The target was endoribonuclease YbeY from Actinomycetota.

Target sequence: MEVVVNAGPGLVLNKKALKKACLKVLKAESARKDTVLSLSAVTLEEMRDLNRKYLLKDYATDVLAFPMREESRRGFLLGDVIICPELIRKEKGQYDVDAGKELEFVAAHGVLHLLGHEDEDAEGWRRMESREREILGLRGVKE

Starting minibinder: MFKEVRRNAEKLSIDELRAAAETLADDVEYKTKYGTEETATFLKVATKNLSIVLGVLKEKLAQQ

Modelled complex:
Amino acid sequence: MEVVVNAGPGLVLNKKALKKACLKVLKAESARKDTVLSLSAVTLEEMRDLNRKYLLKDYATDVLAFPMREESRRGFLLGDVIICPELIRKEKGQYDVDAGKELEFVAAHGVLHLLGHEDEDAEGWRRMESREREILGLRGVKE
Amino acid sequence: MFKEVRRNAEKLSIDELRAAAETLADDVEYKTKYGTEETATFLKVATKNLSIVLGVLKEKLAQQ
């Protein structure tokens, strides 16, 4: 399993913690041992541009997930997760996680989407969030 | 993802669709020439999105 973490210039991240969080999700979800994914942190402007270009939505969002799910010469290419730390930190109270864990929580959510989890309805959304908290060892206030 | 992209494209004006197509076509050209394994995901996404955007644009022009 390989998780590549990238950050643009001037973005301050705990790359080791983010890589570890993504690996925890992959292991907990029994992903193939040769699974490869990338996690990239981008600025608010870059996220708006990505969301506009690839989702045709002209606003920034906290996370985007681009599944590939294809065999490659490097192994099973799961896809790419893109996060916007600036937006995530600005809205930290909305995630209901320990202080400083917001980026890991949002990244884990993106990885679950790459793995085919969907929040189709409120029940699906709650199951997905509960799974993230369980995997990362985080407490929630749900129910 | 691509079903959501199509739904979003259907909400765009003809001018917005032309601009989106232009951006995606430039991106596809650049990534085809200078892309790497690290950009392969985005090349595939841009290529598929371009096809979706052009399809919606064609449909809207036919309705005029």

All structures and binding outcomes described here were predicted by computation, and none was measured.

The first candidate made two substitutions, T23Y and F42R, and the verdict was far weaker predicted binding than the starting design. That design remained the template, meaning the best so far, on which each candidate was built. Binder T23, in helix 2, had rested against target K53, and binder F42, in helix 3, against target Y54, F66 and D80. The variant could not be placed reliably. A charge in that largely aromatic patch was a plausible cause, but the substitutions were not separated.

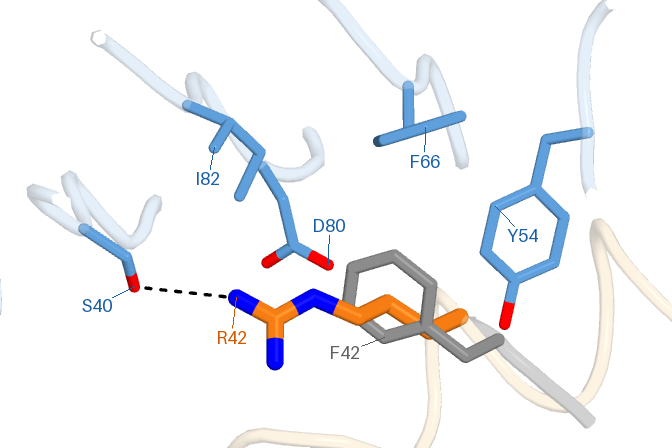
F42R with target S40, Y54, F66, D80 and I82, showing the old side chain in gray, the new in orange and target residues in blue. The close-ups each come from a single predicted structure, whose polar contacts are dashed; the text goes by what most predictions agree on, which may be fewer bonds.

The candidate carrying L12V and E37N was predicted to perform far worse than the template. Binder L12, in a loop, had only grazed target L56, while binder E37, in helix 3, had formed a salt bridge with target R74. No trustworthy complex emerged, and either substitution could have been responsible.

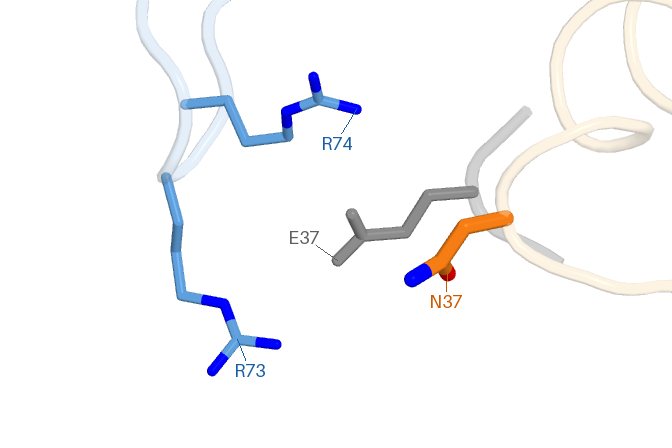
E37N with target R73 and R74.

In the A40L candidate, predicted recognition of the target was about the same, and the template was kept. Alanine at this helix 3 position just brushed target M68, and leucine, despite its extra reach, did no more.

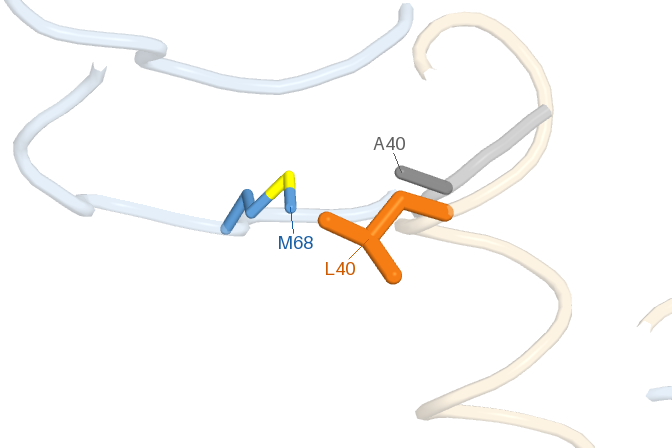
A40L with target M68.

With F42Q and V53A, predicted affinity fell sharply. No dependable binding mode remained. Binder V53, in helix 3, had made only glancing contact with target L56, whereas binder F42 had sat against target Y54, F66 and D80. Losing the aromatic ring seemed the likelier cause, although a second substitution again clouded the comparison.

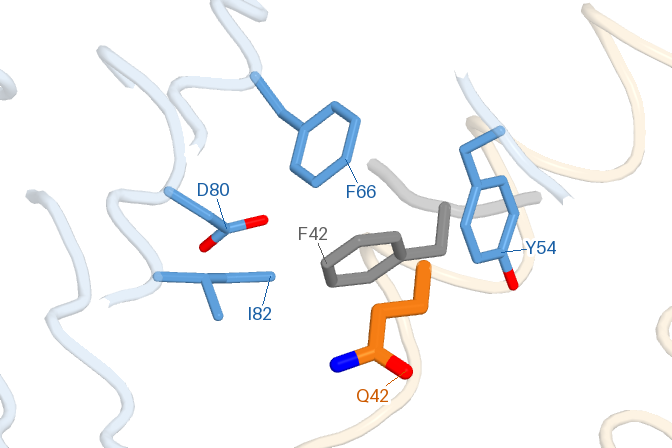
F42Q with target Y54, F66, D80 and I82.

Set against the template, N8L came out far worse in the prediction. Binder N8, in helix 1, had hydrogen-bonded to the backbone of target L55 and leaned on target K57. Leucine is similar in size, but its side chain cannot make that bond, which may explain why the candidate found no convincing position on the target.

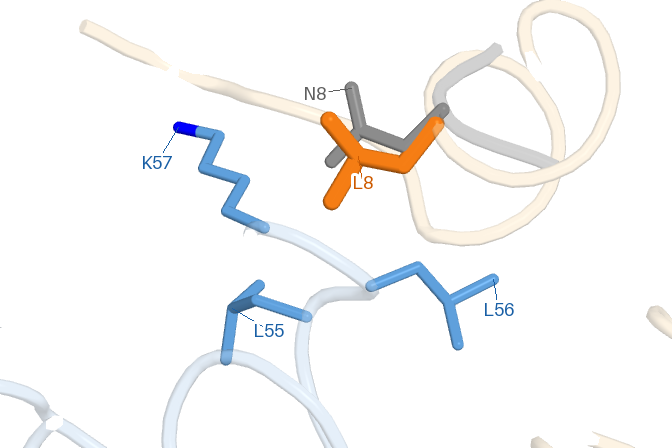
N8L laid onto the earlier design's pose, with target L55, L56 and K57.

The effect of A46W was a large drop in modelled target engagement. The small alanine in helix 3 had lightly touched target Y54. The variant's placement was uncertain, but there was probably too little room for tryptophan so close to that tyrosine.

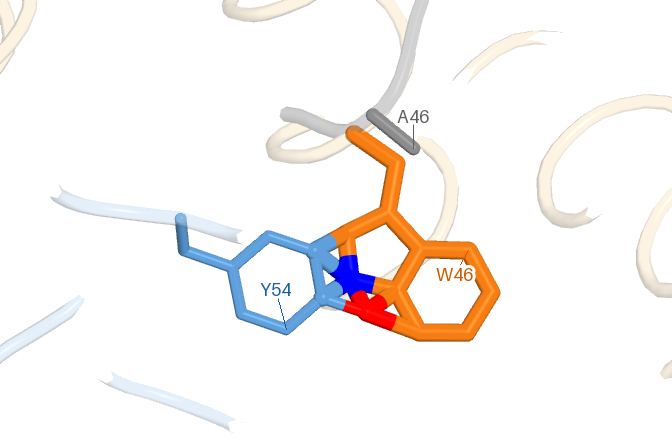
A46W with target Y54.

The verdict on T41S was improved predicted binding, and this candidate became the template. Threonine in helix 3 had packed against target M68 and D80 and hydrogen-bonded to the latter. Serine kept the bond and now lay against target F66 and M68. Binder A40 also settled onto target M68, and binder K44 gained a hydrogen bond to that methionine's backbone while giving up its packing against target E70. Removing a methyl group while keeping the hydroxyl may have let the helix sit more snugly.

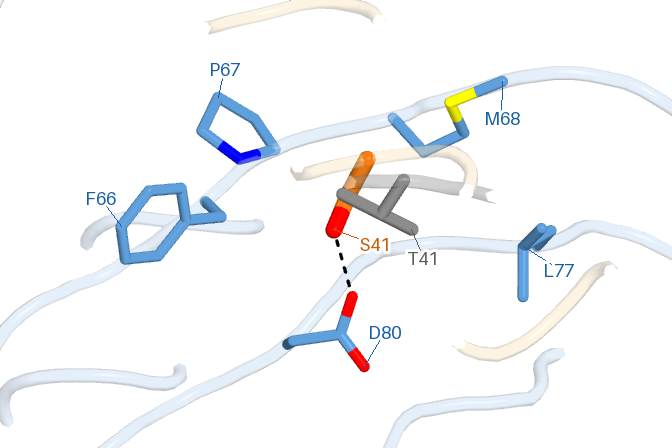
T41S with target F66, P67, M68, L77 and D80.

The candidate with E38D and T39S was predicted to perform on par with the template, and was not adopted. Both were conservative changes in helix 3. Binder E38 had skimmed target D80, and aspartate skimmed target R74 and D80. Binder position 39 had no lasting contact either way, so little seemed to be at stake.

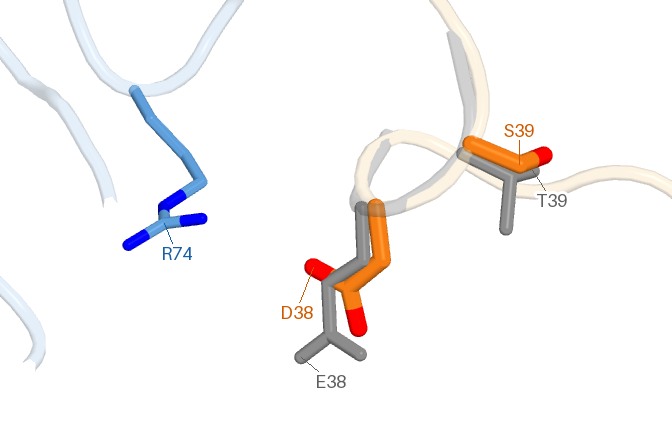
E38D and T39S with target R74.

When A40L was made on the template containing S41, predicted recognition was poorer. Alanine and leucine both packed against target M68, so the contacts did not explain the decline.

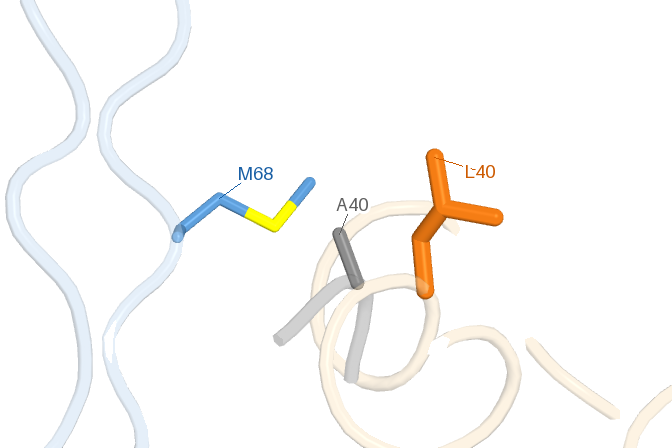
A40L with target M68.

With K31L, expected affinity went down. Binder K31, in helix 2, had held its positive charge near that of target K53. Leucine removed this pairing and faintly touched target Y54, while binder E37 gained a hydrogen bond to target S72. These changes looked helpful, so the lysine perhaps contributed something that outweighed the apparent repulsion.

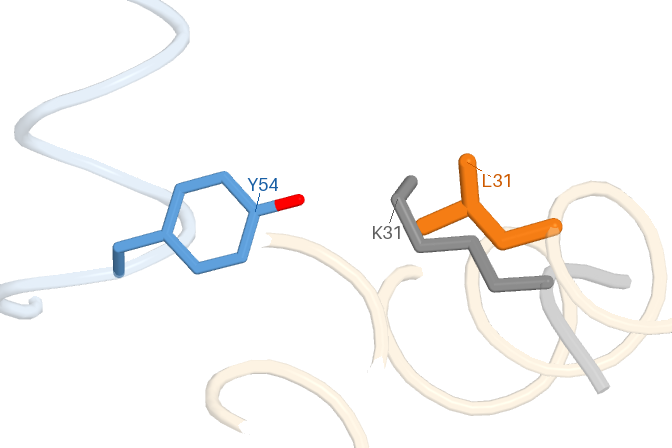
K31L with target Y54.

Compared with the template, A40S was computed to bind less well. Alanine had rested on target M68, which serine hardly reached. Packing was also lost between binder S41 and target F66, and between binder F42 and target D80. A polar group beside the methionine may have loosened this stretch of helix 3.

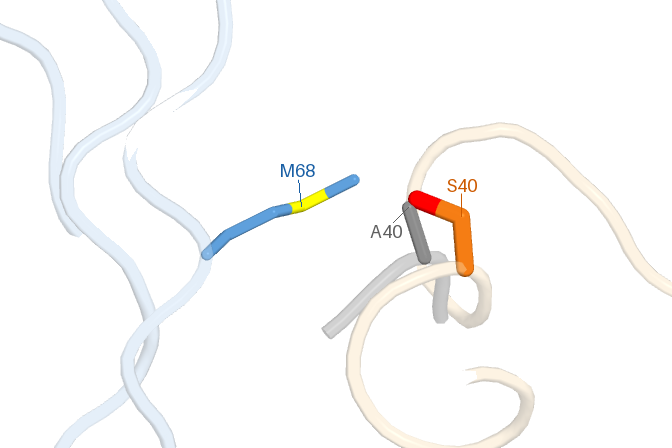
A40S with target M68.

E37T left modelled engagement comparable, and the template stayed. In that template, binder E37 lay against target R74 without the salt bridge seen at the start. Threonine made no persistent contact, suggesting that this packing was dispensable.

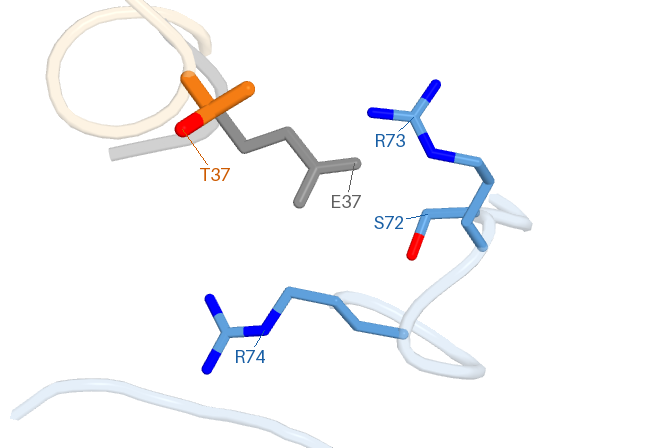
E37T with target S72, R73 and R74.

For V5F, the verdict was reduced predicted binding. Valine in helix 1 had contacted target L55, and phenylalanine spread across target Y54, L55 and L56. The wider contact did not account for the loss, though the ring may have fitted less comfortably than the compact valine.

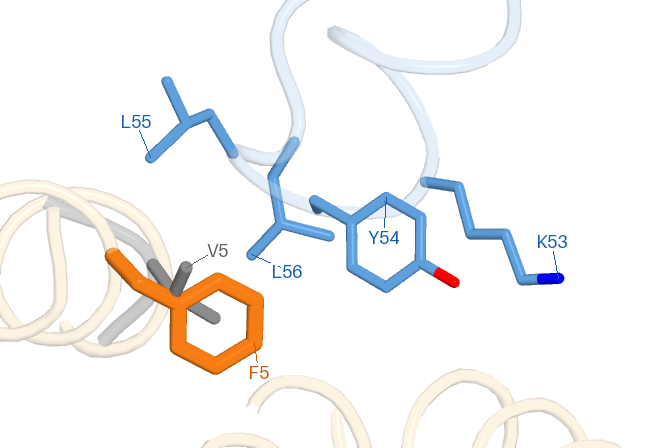
V5F with target K53, Y54, L55 and L56.

Against the target, the D27Y candidate was predicted to fare far worse than the template. Binder D27, in helix 2, had made a salt bridge with target K53 and a hydrogen bond to target Y54. The variant had no reliable placement, plausibly because a bulky, neutral ring could not stand in for a short carboxylate serving both partners.

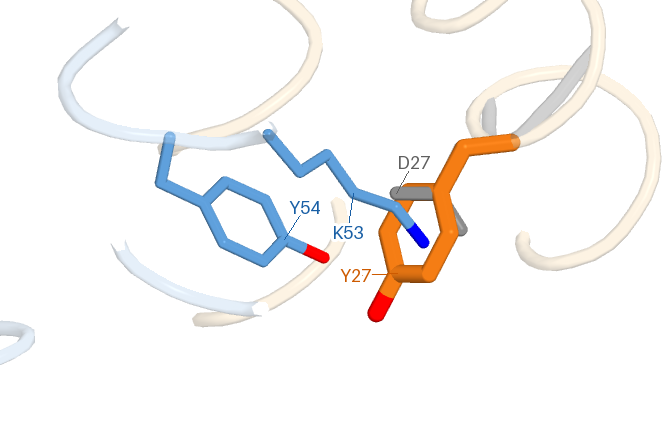
D27Y laid onto the earlier design's pose, with target K53 and Y54.

In the candidate combining V28I and A40L, computed recognition was poorer. Binder position 28, in helix 2, had no stable target contact before or after, and position 40 lost its hold on target M68. Binder S41 no longer packed against target F66, and binder K44 lost its bond to the backbone of target M68. Helix 3 may have shifted, but A40L alone had already been unfavorable, so the role of V28I remained unclear.

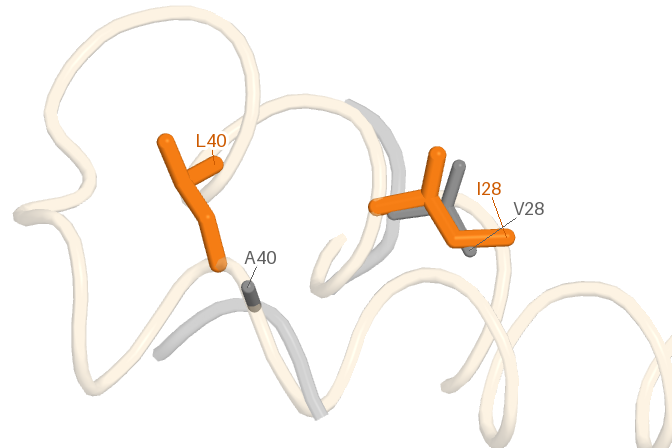
V28I and A40L, with the old binder laid onto the new pose and no target residue near enough to draw.

With L12V alone, predicted affinity dropped. The shorter side chain lost leucine's slight contact with target L56, although binder E37 gained a hydrogen bond to target S72. Leucine may have mattered through that light touch or by supporting the binder's own loop.

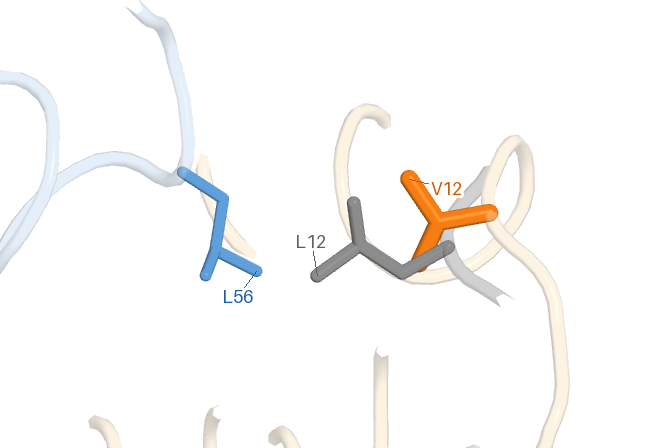
L12V with target L56.

Relative to the template, A9E came out far worse in the prediction. Alanine in helix 1 had just reached target L56, and the variant gave no credible complex. A longer, charged side chain was probably hard to accommodate beside that hydrophobic residue.

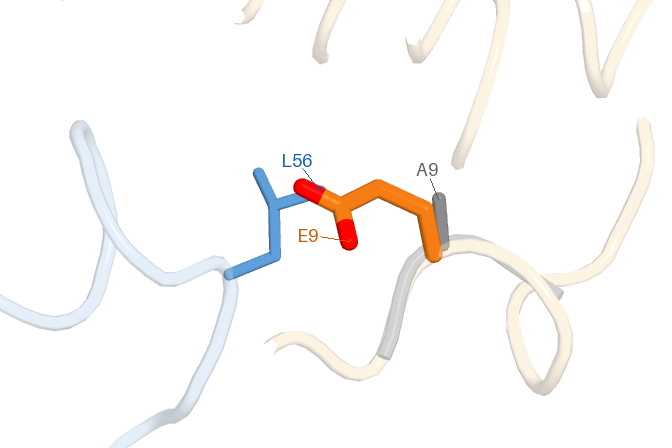
A9E laid onto the earlier design's pose, with target L56.

The joint effect of A40L and N49S was a large improvement in modelled engagement, and this candidate became the template. Both helix 3 positions kept their roles: L40 packed against target M68, and S49, like the asparagine before it, hydrogen-bonded to the backbone of target Y54. The gains appeared in helix 2, where binder L24 met target K53, binder D27 packed against target Y54, and binder K31 hydrogen-bonded to that same tyrosine. Because A40L alone had done worse on the same template, N49S made the difference in the presence of leucine, though it was never tried by itself. Making the same bond with a shorter side chain may have drawn the binder closer.

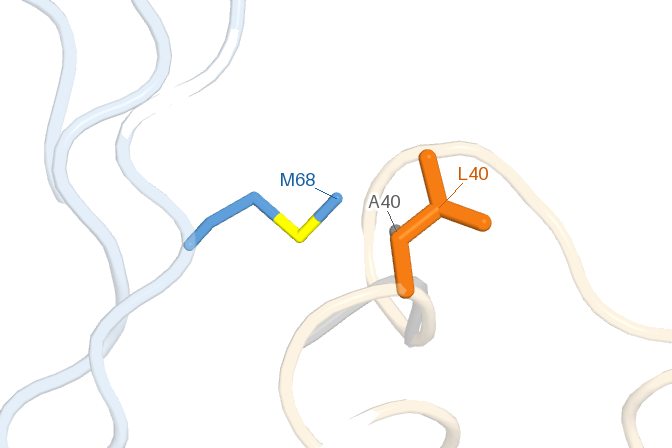
A40L with target M68.

That candidate was the best overall. It carried A40L, T41S and N49S, had a confidently modelled interface, and was predicted to bind far better than the starting design.

Final minibinder: MFKEVRRNAEKLSIDELRAAAETLADDVEYKTKYGTEETLSFLKVATKSLSIVLGVLKEKLAQQ

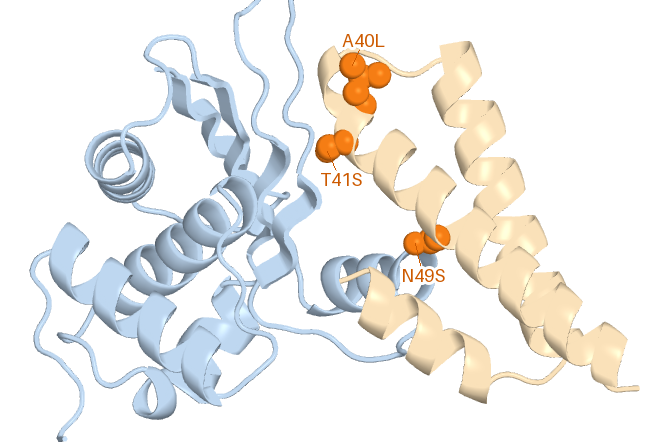
The whole final complex, with the target in pale blue, the binder in pale orange and the side chains changed by A40L, T41S and N49S as orange spheres.

Taken together, the predictions favored a binder that closely surrounded target K53 through K57 and laid helix 3 across target F66, M68 and D80. At the center, aromatic binder F42 contacted target L50, Y54, F66, D80 and I82, with binder V45 and a small A46 also against target Y54. Around this core they favored short polar side chains on the binder: N8 for the backbone of target L55, an acidic D27 for target K53 and Y54, S41 for target D80, and S49 for the backbone of target Y54. Binder V5, A9, L12 and K31 each did better than the replacement tried. Binder position 40 suited a nonpolar side chain against target M68, although leucine was part of an improvement only alongside S49. Binder positions 37 to 39 tolerated E37T and the E38D and T39S pair.

The predictions disfavored bulky rings at binder positions 5, 27 and 46, glutamate at 9, serine at 40 and loss of the hydrogen-bonding group at 8. They probably also disfavored replacing F42, though that was tried only in pairs. On this target, what they favored was shortening a side chain while preserving its hydrogen bond, more than adding bulk to reach extra surface.